Engineer: The target is a BsuPI domain-containing protein from Halobacteria, annotated as an intracellular proteinase inhibitor. Its sequence is: MALEGRLDATVSSDAAGSDTVALAFTVRNEGSETETLRFSDACKAEFVVQEEGREVWRYTDGRMFAQMLSAEELDPDEETTYEAAWEEPQSGEFTVVAELQARETTCEARTELTV

The starting design is a 94-residue minibinder: GLFLVYFKDEVVLGDIDENRVFFRSRGKNAKEFYELLKRIIEEFEERFGVKVNDDEEEYEKFLMFIEILREAGEVTIKEIEEKFKEFLKYLENQ

In silico complex, binder last:
């Protein structure tokens, strides 16, 4: 497999005391040839938060995505990062899963998060 | 002409004659999006007194709204509502 994923999850708070979890899913081409990531719509990565195996939040819930064909090229050792935010998260311990939504190409990453 | 379809937890908005999808959503909120878009189309048609599929000029006005949404790439229910209200105000001031 040429693509390797990394997922970072960071809890931040604003001055008003509202919490947000910033999610950054980084996909790196670890192969020797240029990879073309082809997307069928504006959703390029999916993010899911789970608590004890139950989905408690999903990035695409509550969003519509424009139908837009696009492509991104990653040369060897290049990276691209997809971001999302989980606003007003519940407290607890969670597993976060990110998955690339490119056609014909898969990449997934997981991380643990305490809020 | 315009089509709006809800089937098996997926909503799709597009143009049947050009075989083109403008937006789609899948999952638990798909029905909510369907109902919102249906309401928006009905409100637009009531305001201008003609069905979007029966009048080329009216359909082209509605496509202006669709392009506003497409330029955003992804939209929530709240964002669609806000952009529709702004769009109606724009049309009133012309």
């Amino acid at each position: 497999m040429a693509l390797e994923g990394r997922l970072d999850a960071t809890v931040s708070s604003d001055a008003a005391g509202s919490d947000t979890v910033a999610l950054a899913f980084t996909v790196r081409n670890e192969g020797s040839e240029t990879e073309t990531l082809r997307f069928s719509d504006a959703c390029k990565a999916e993010f899911v938060v789970q608590e004890e195996g139950r989905e408690v939040w999903r990035y695409t819930d509550g969003r519509m995505f424009a139908q837009m064909l696009s492509a991104e090229e990653l040369d060897p050792d290049e990276e691209t990062t997809y971001e999302a935010a989980w606003e007003e998260p519940q407290s607890g311990e969670f597993t976060v899963v990110a998955e690339l939504q490119a056609r014909e190409t898969t990449c997934e990453a997981r991380t643990e998060l305490t809020v | 002409g315009l089509f709006l379809v809800y089937f098996k937890d997926e909503v799709v908005l597009g143009d049947i004659d050009e075989n083109r999808v403008f937006f789609r959503s899948r999952g638990k909120n798909a029905k909510e999006f369907y109902e919102l878009l249906k309401r928006i189309i009905e409100e637009f048609e009531e305001r201008f007194g003609v069905k979007v599929n029966d009048d080329e000029e009216e359909y082209e006005k509605f496509l202006m709204f669709i392009e506003i949404l497409r330029e955003a790439g992804e939209v929530t229910i709240k964002e669609i509502e806000e952009k529709f209200k702004e769009f109606l105000k724009y049309l009133e001031n012309q």

Where do they meet?

Analyst: Mainly along the target's Y59 to M68. The binder's third and fourth strands form backbone hydrogen bonds with this stretch, while its F23, F33 and L37 gather around target M64. The structures and changes in binding described here are all predictions, not measurements.

Engineer: Take the start as the reference, to be replaced whenever a mutant beats it. Does V to W at binder position 75 tighten or loosen the complex?

Analyst: It loosens the modelled complex. V75, in the fourth strand, pairs its backbone with target M64. With tryptophan, the binder cannot be placed reliably, perhaps because the large ring has no room.

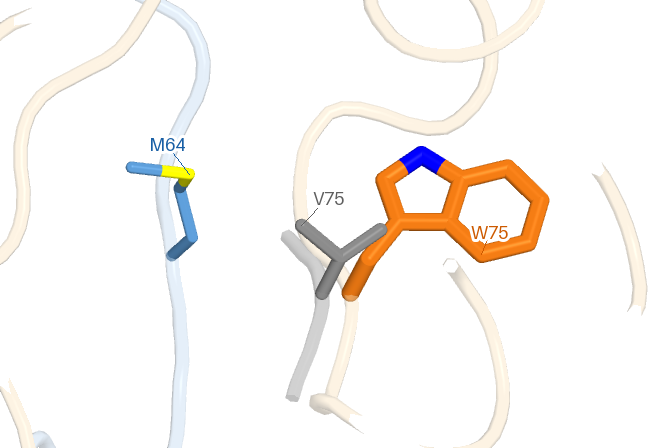
V to W at position 75 beside target M64, with the old side chain gray, the new one orange and the target blue. Here and below, any dashes link polar atoms that lie close in one sampled model; the text follows the consensus of the predictions, so the two can differ.

Engineer: How does E to S at position 74 alter recognition of the target?

Analyst: Predicted recognition improves, and this mutant becomes the reference. In the fourth strand, glutamate hydrogen-bonds to target Y59 and forms a salt bridge with R63. Serine trades those for a hydrogen bond to R63 and still touches target F65. A small neutral residue may fit more easily here, since a salt bridge does not always repay the cost of stripping water from its charges.

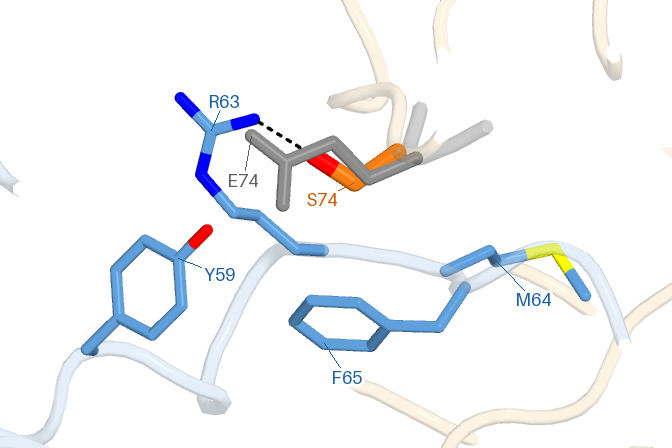
E to S at position 74, with target Y59, R63, M64 and F65.

Engineer: Would F to Y at position 33 hurt how the binder sticks?

Analyst: No, it is predicted to have no real effect. Both rings reach from the first helix to target G62, R63 and M64. Tyrosine adds hydrogen bonds to the backbone of G62 and R63, but these may merely replace bonds to water. The reference keeps F33.

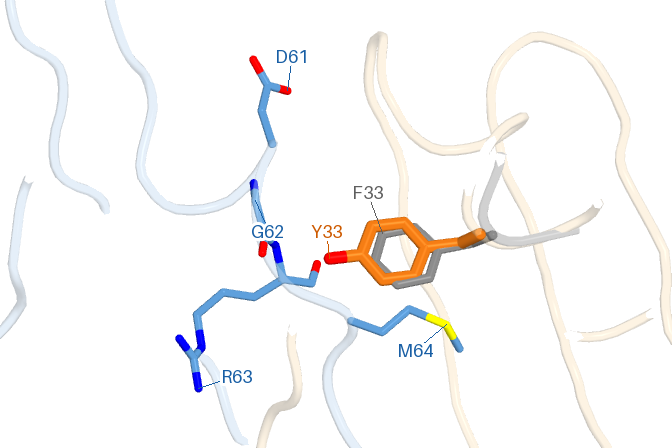
F to Y at position 33, with target D61 through M64.

Engineer: What is the net effect of F to L at position 33 with S to D at position 74?

Analyst: A net loss in predicted binding. Leucine still meets target G62 and M64 but loses R63, while aspartate replaces serine's hydrogen bond to R63 with a salt bridge. The loss cannot be assigned to either substitution alone, and neither is kept.

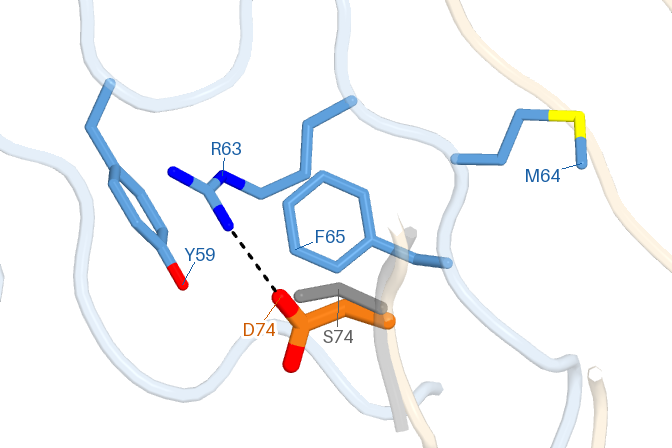
S to D at position 74, with target Y59, R63, M64 and F65.

Engineer: Does F to A at position 22, with F to W at position 33, tighten or loosen the complex?

Analyst: Neither, in the model, so the reference stands. Position 22, in the third strand, holds target Q67 through a backbone hydrogen bond, which alanine also makes. W33 covers the same target residues as F33. Elsewhere, binder R26 gains a salt bridge to target D41, and binder S25 loses its hydrogen bond.

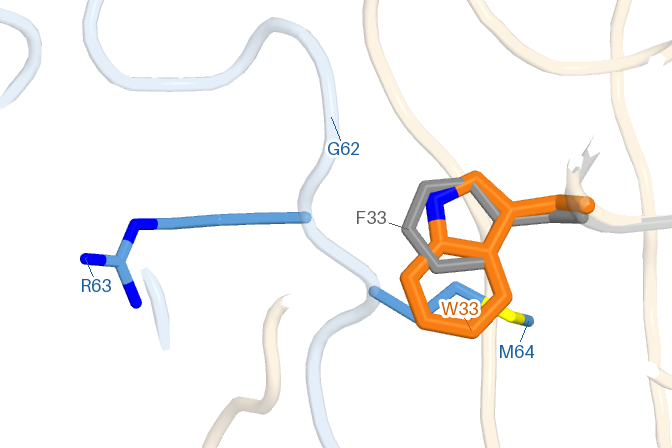
F to W at position 33, with target G62, R63 and M64.

Engineer: How does recognition respond to F to L at position 33 with I to V at position 77?

Analyst: It is predicted to stay about the same, and the pair is not carried forward. This time leucine preserves the contacts with target G62, R63 and M64. Position 77, in the third helix, only grazes G62 with either side chain. That hints that aspartate contributes to the loss in the earlier leucine mutant, without proving it.

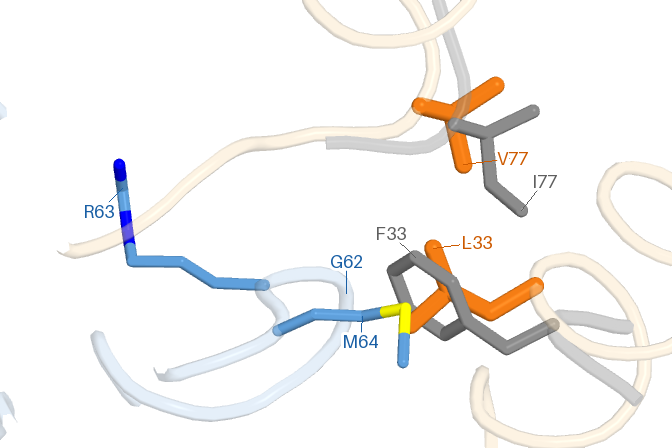
F to L at position 33 and I to V at position 77, with target G62, R63 and M64.

Engineer: Would T to A at position 76 hurt binding?

Analyst: No, little change is expected. Threonine, in the fourth strand, rests against target R63, whereas alanine just brushes G62 and R63. That contact seems to contribute little. The reference retains T76.

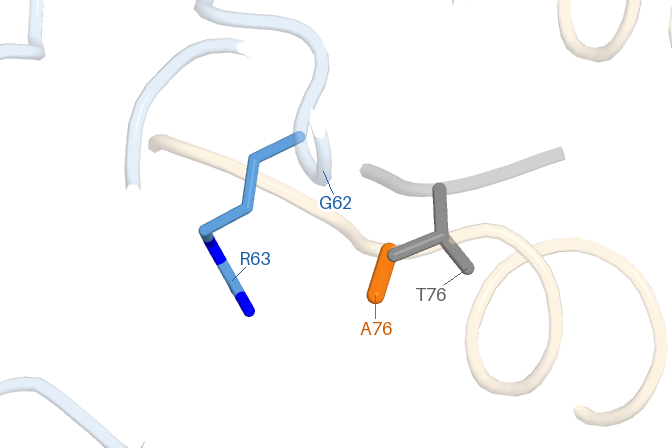
T to A at position 76, with target G62 and R63.

Engineer: And the net effect of T to E at position 76?

Analyst: A computed loss in binding. Glutamate stays against target R63 and adds a salt bridge to it, so the contacts alone do not explain the result. As at position 74, pairing an acid with this arginine brings no overall benefit.

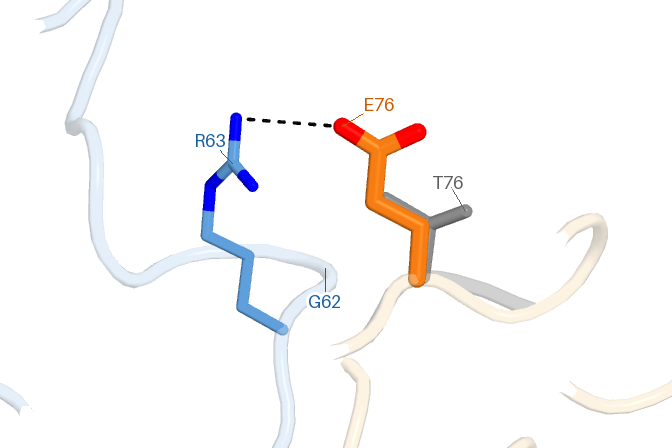
T to E at position 76, with target G62 and R63.

Engineer: Does F to M at position 33 tighten or loosen the complex?

Analyst: It tightens the modelled complex, so M33 joins S74 in the reference. Methionine gives up contact with target G62 but keeps R63 and M64. Binder V75 now leans on M64, and binder I77 gains a backbone hydrogen bond with G62, although the binder's R70 and S74 lose hydrogen bonds. The flexible side chain may let the neighbouring backbone settle closer than a ring does.

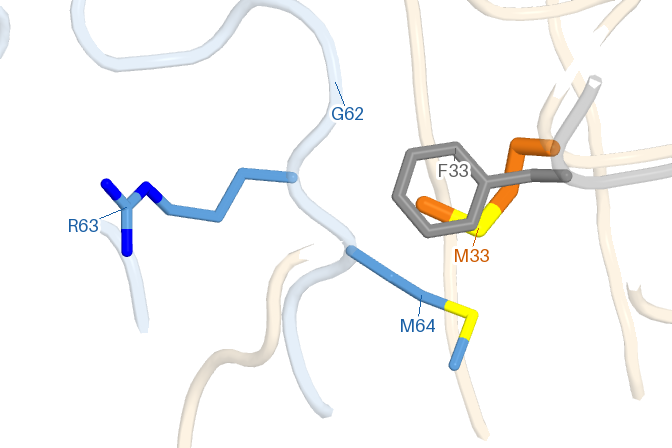
F to M at position 33, with target G62, R63 and M64.

Engineer: How do S to F at position 74 and I to N at position 77 together alter recognition?

Analyst: Predicted recognition worsens sharply. In the reference, S74 lies against target R63 and F65, and I77 bonds to the backbone of target G62. The mutant has no trustworthy bound arrangement. Crowding at 74, lost hydrophobic support at 77, or both could be responsible.

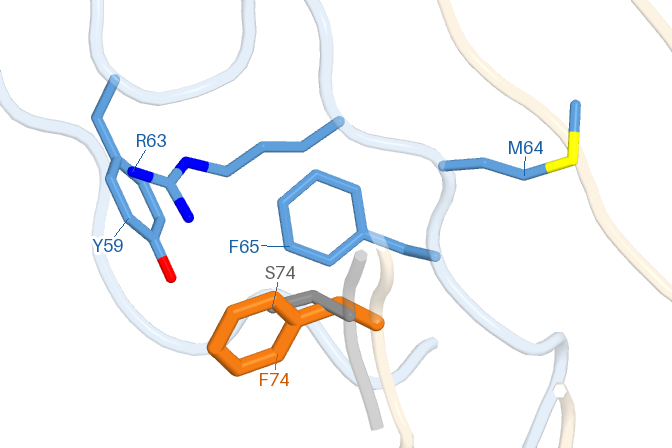
S to F at position 74, with target Y59, R63, M64 and F65.

Engineer: Would G to M at position 73 weaken the binder's hold?

Analyst: No, the modelled hold is much the same. This loop residue keeps its backbone hydrogen bond with target A66, and the new side chain reaches target A42 and M68. There appears to be room for it but little reward, so G73 stays.

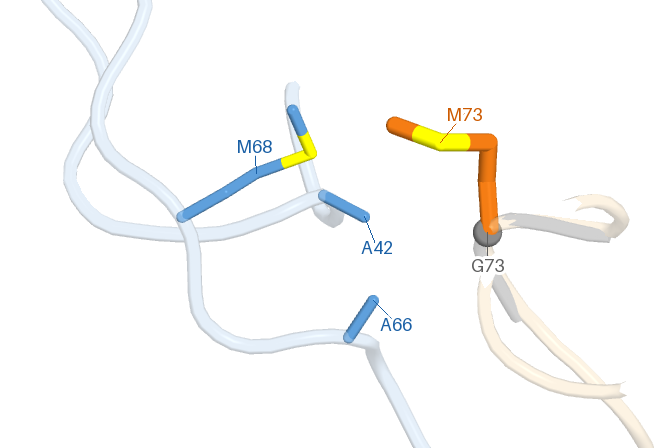
G to M at position 73, with target A42, A66 and M68.

Engineer: What is the net effect of S to F at position 25 with S to Q at position 74?

Analyst: A large loss in predicted binding. S25, in a loop, hydrogen-bonds to the backbone of target R63 and touches M64, while S74 meets target R63 and F65. Enlarging both leaves no dependable model of the complex. Space may be tight at either position.

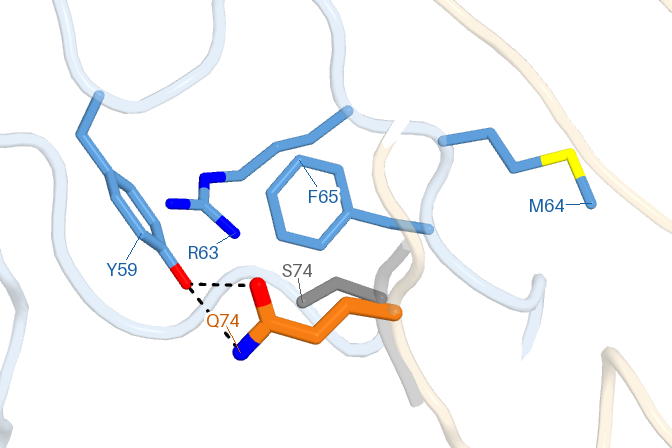
S to Q at position 74, with target Y59, R63, M64 and F65.

Engineer: Does S to A at position 25 tighten or loosen the complex?

Analyst: Neither; computed binding is essentially unchanged. Alanine loses the hydrogen bond to target R63 but remains against M64, suggesting that the hydroxyl is dispensable. The reference keeps serine.

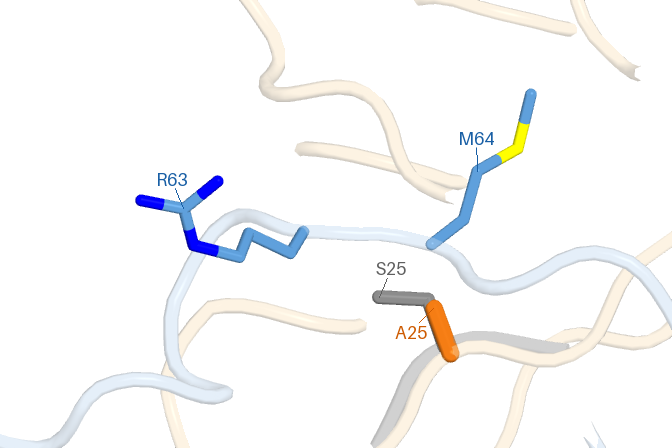
S to A at position 25, with target R63 and M64.

Engineer: How does M to L at position 33 alter recognition?

Analyst: Recognition worsens in the prediction, so M33 stays. Leucine keeps target M64 but touches G62 in place of R63, and binder I77 loses its backbone bond to G62. A branched side chain may fit this spot less well than methionine's unbranched one.

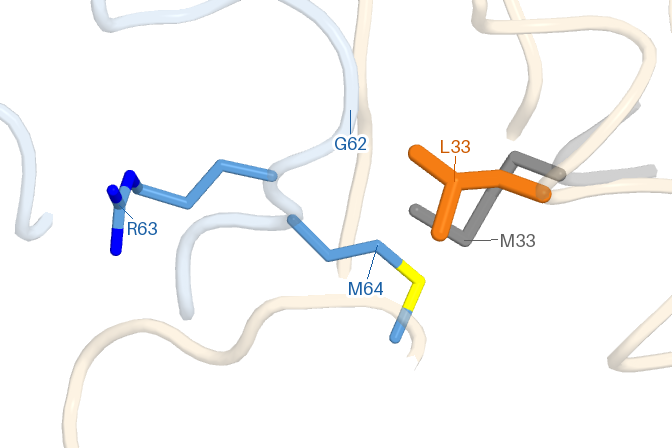
M to L at position 33, with target G62, R63 and M64.

Engineer: Would F to Y at position 23 with R to W at position 70 hurt binding?

Analyst: No, the pair is expected to make little difference and is not kept. Tyrosine, in the third strand, covers target M64, F65 and A66 as phenylalanine does. In the second helix, tryptophan lies against target A66, Q67 and M68, which arginine only skims, yet the mutant is no better overall.

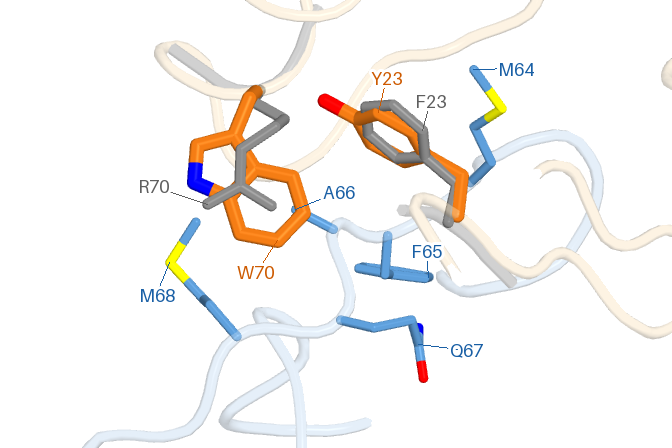
F to Y at position 23 and R to W at position 70, with target M64 through M68.

Engineer: What is the net effect of F to L at position 23 with K to R at position 28?

Analyst: A net gain in predicted binding, and both enter the reference. Leucine keeps the contacts with target M64, F65 and A66. In the loop, arginine retains lysine's salt bridge to target D61 and adds a backbone hydrogen bond there and a bridge to target E55, despite approaching the target's positive R58. Binder V11 now reaches M64 as binder S25 lets go, and binder R26 pairs with target D41. Better charge pairing may help, but neither substitution is tested alone.

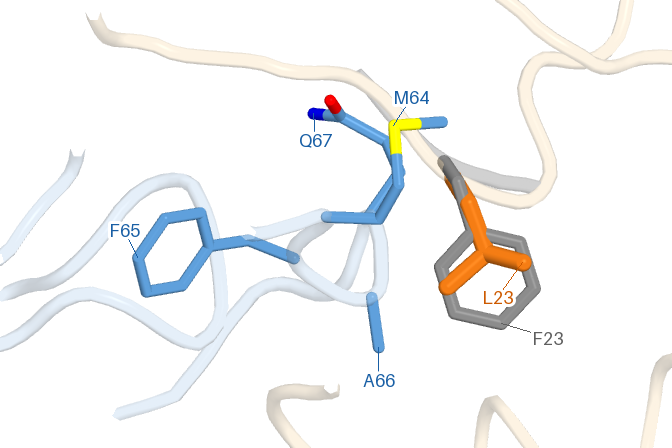
F to L at position 23, with target M64 through Q67.

Engineer: Does V to L at position 75 tighten or loosen the complex?

Analyst: It greatly loosens the modelled complex. The backbone bond with target M64 survives, but the binder's V11, L23 and R26 lose contact with the target's M64, F65 and C43, respectively. Taken with the tryptophan mutant, this suggests that the position suits valine's compact, strand-favoring shape.

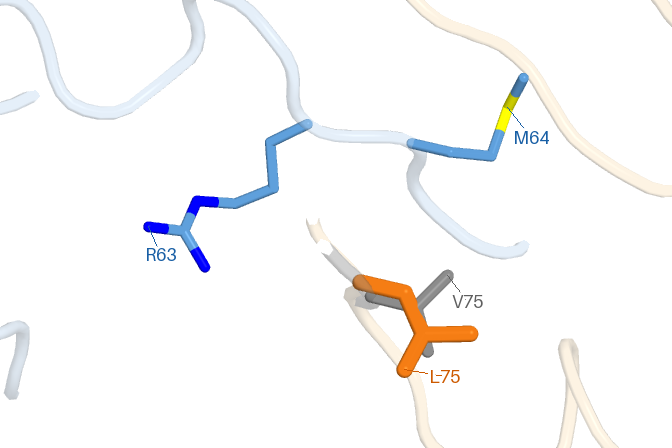
V to L at position 75, with target R63 and M64.

Engineer: Which design comes out best overall?

Analyst: The one carrying L23, R28, M33 and S74. It is predicted to bind far better than the start, with a confidently modelled interface. Its sequence is: GLFLVYFKDEVVLGDIDENRVFLRSRGRNAKEMYELLKRIIEEFEERFGVKVNDDEEEYEKFLMFIEILREAGSVTIKEIEEKFKEFLKYLENQ

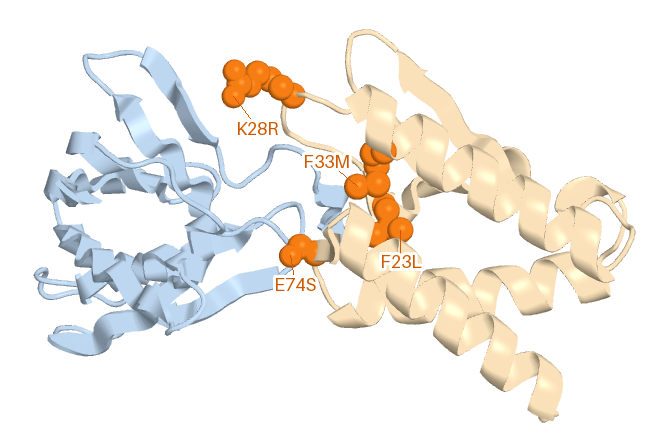
The whole final complex, with the target pale blue, the binder pale orange and side chains that differ from the start as orange spheres.

Engineer: What does this target want from a binder?

Analyst: The predictions favor backbone pairing from binder positions 22, 24, 73 and 75 to target M64 through Q67, with hydrophobic side chains at 11, 23, 33 and 37 surrounding M64. Among the residues tried, they prefer flexible methionine at 33, small neutral serine at 74 and compact valine at 75. They also favor arginine at 28, facing target E55 and D61, in combination with leucine at 23.

They disfavor larger residues at 75 and acids at 74 or 76, even when these bridge to target R63. Bulk at 25 or 74 looks risky too, though that evidence comes from paired substitutions. Extra contact from 70 or 73 brings no evident predicted gain, so fit around target M64 appears to matter more than a wider interface.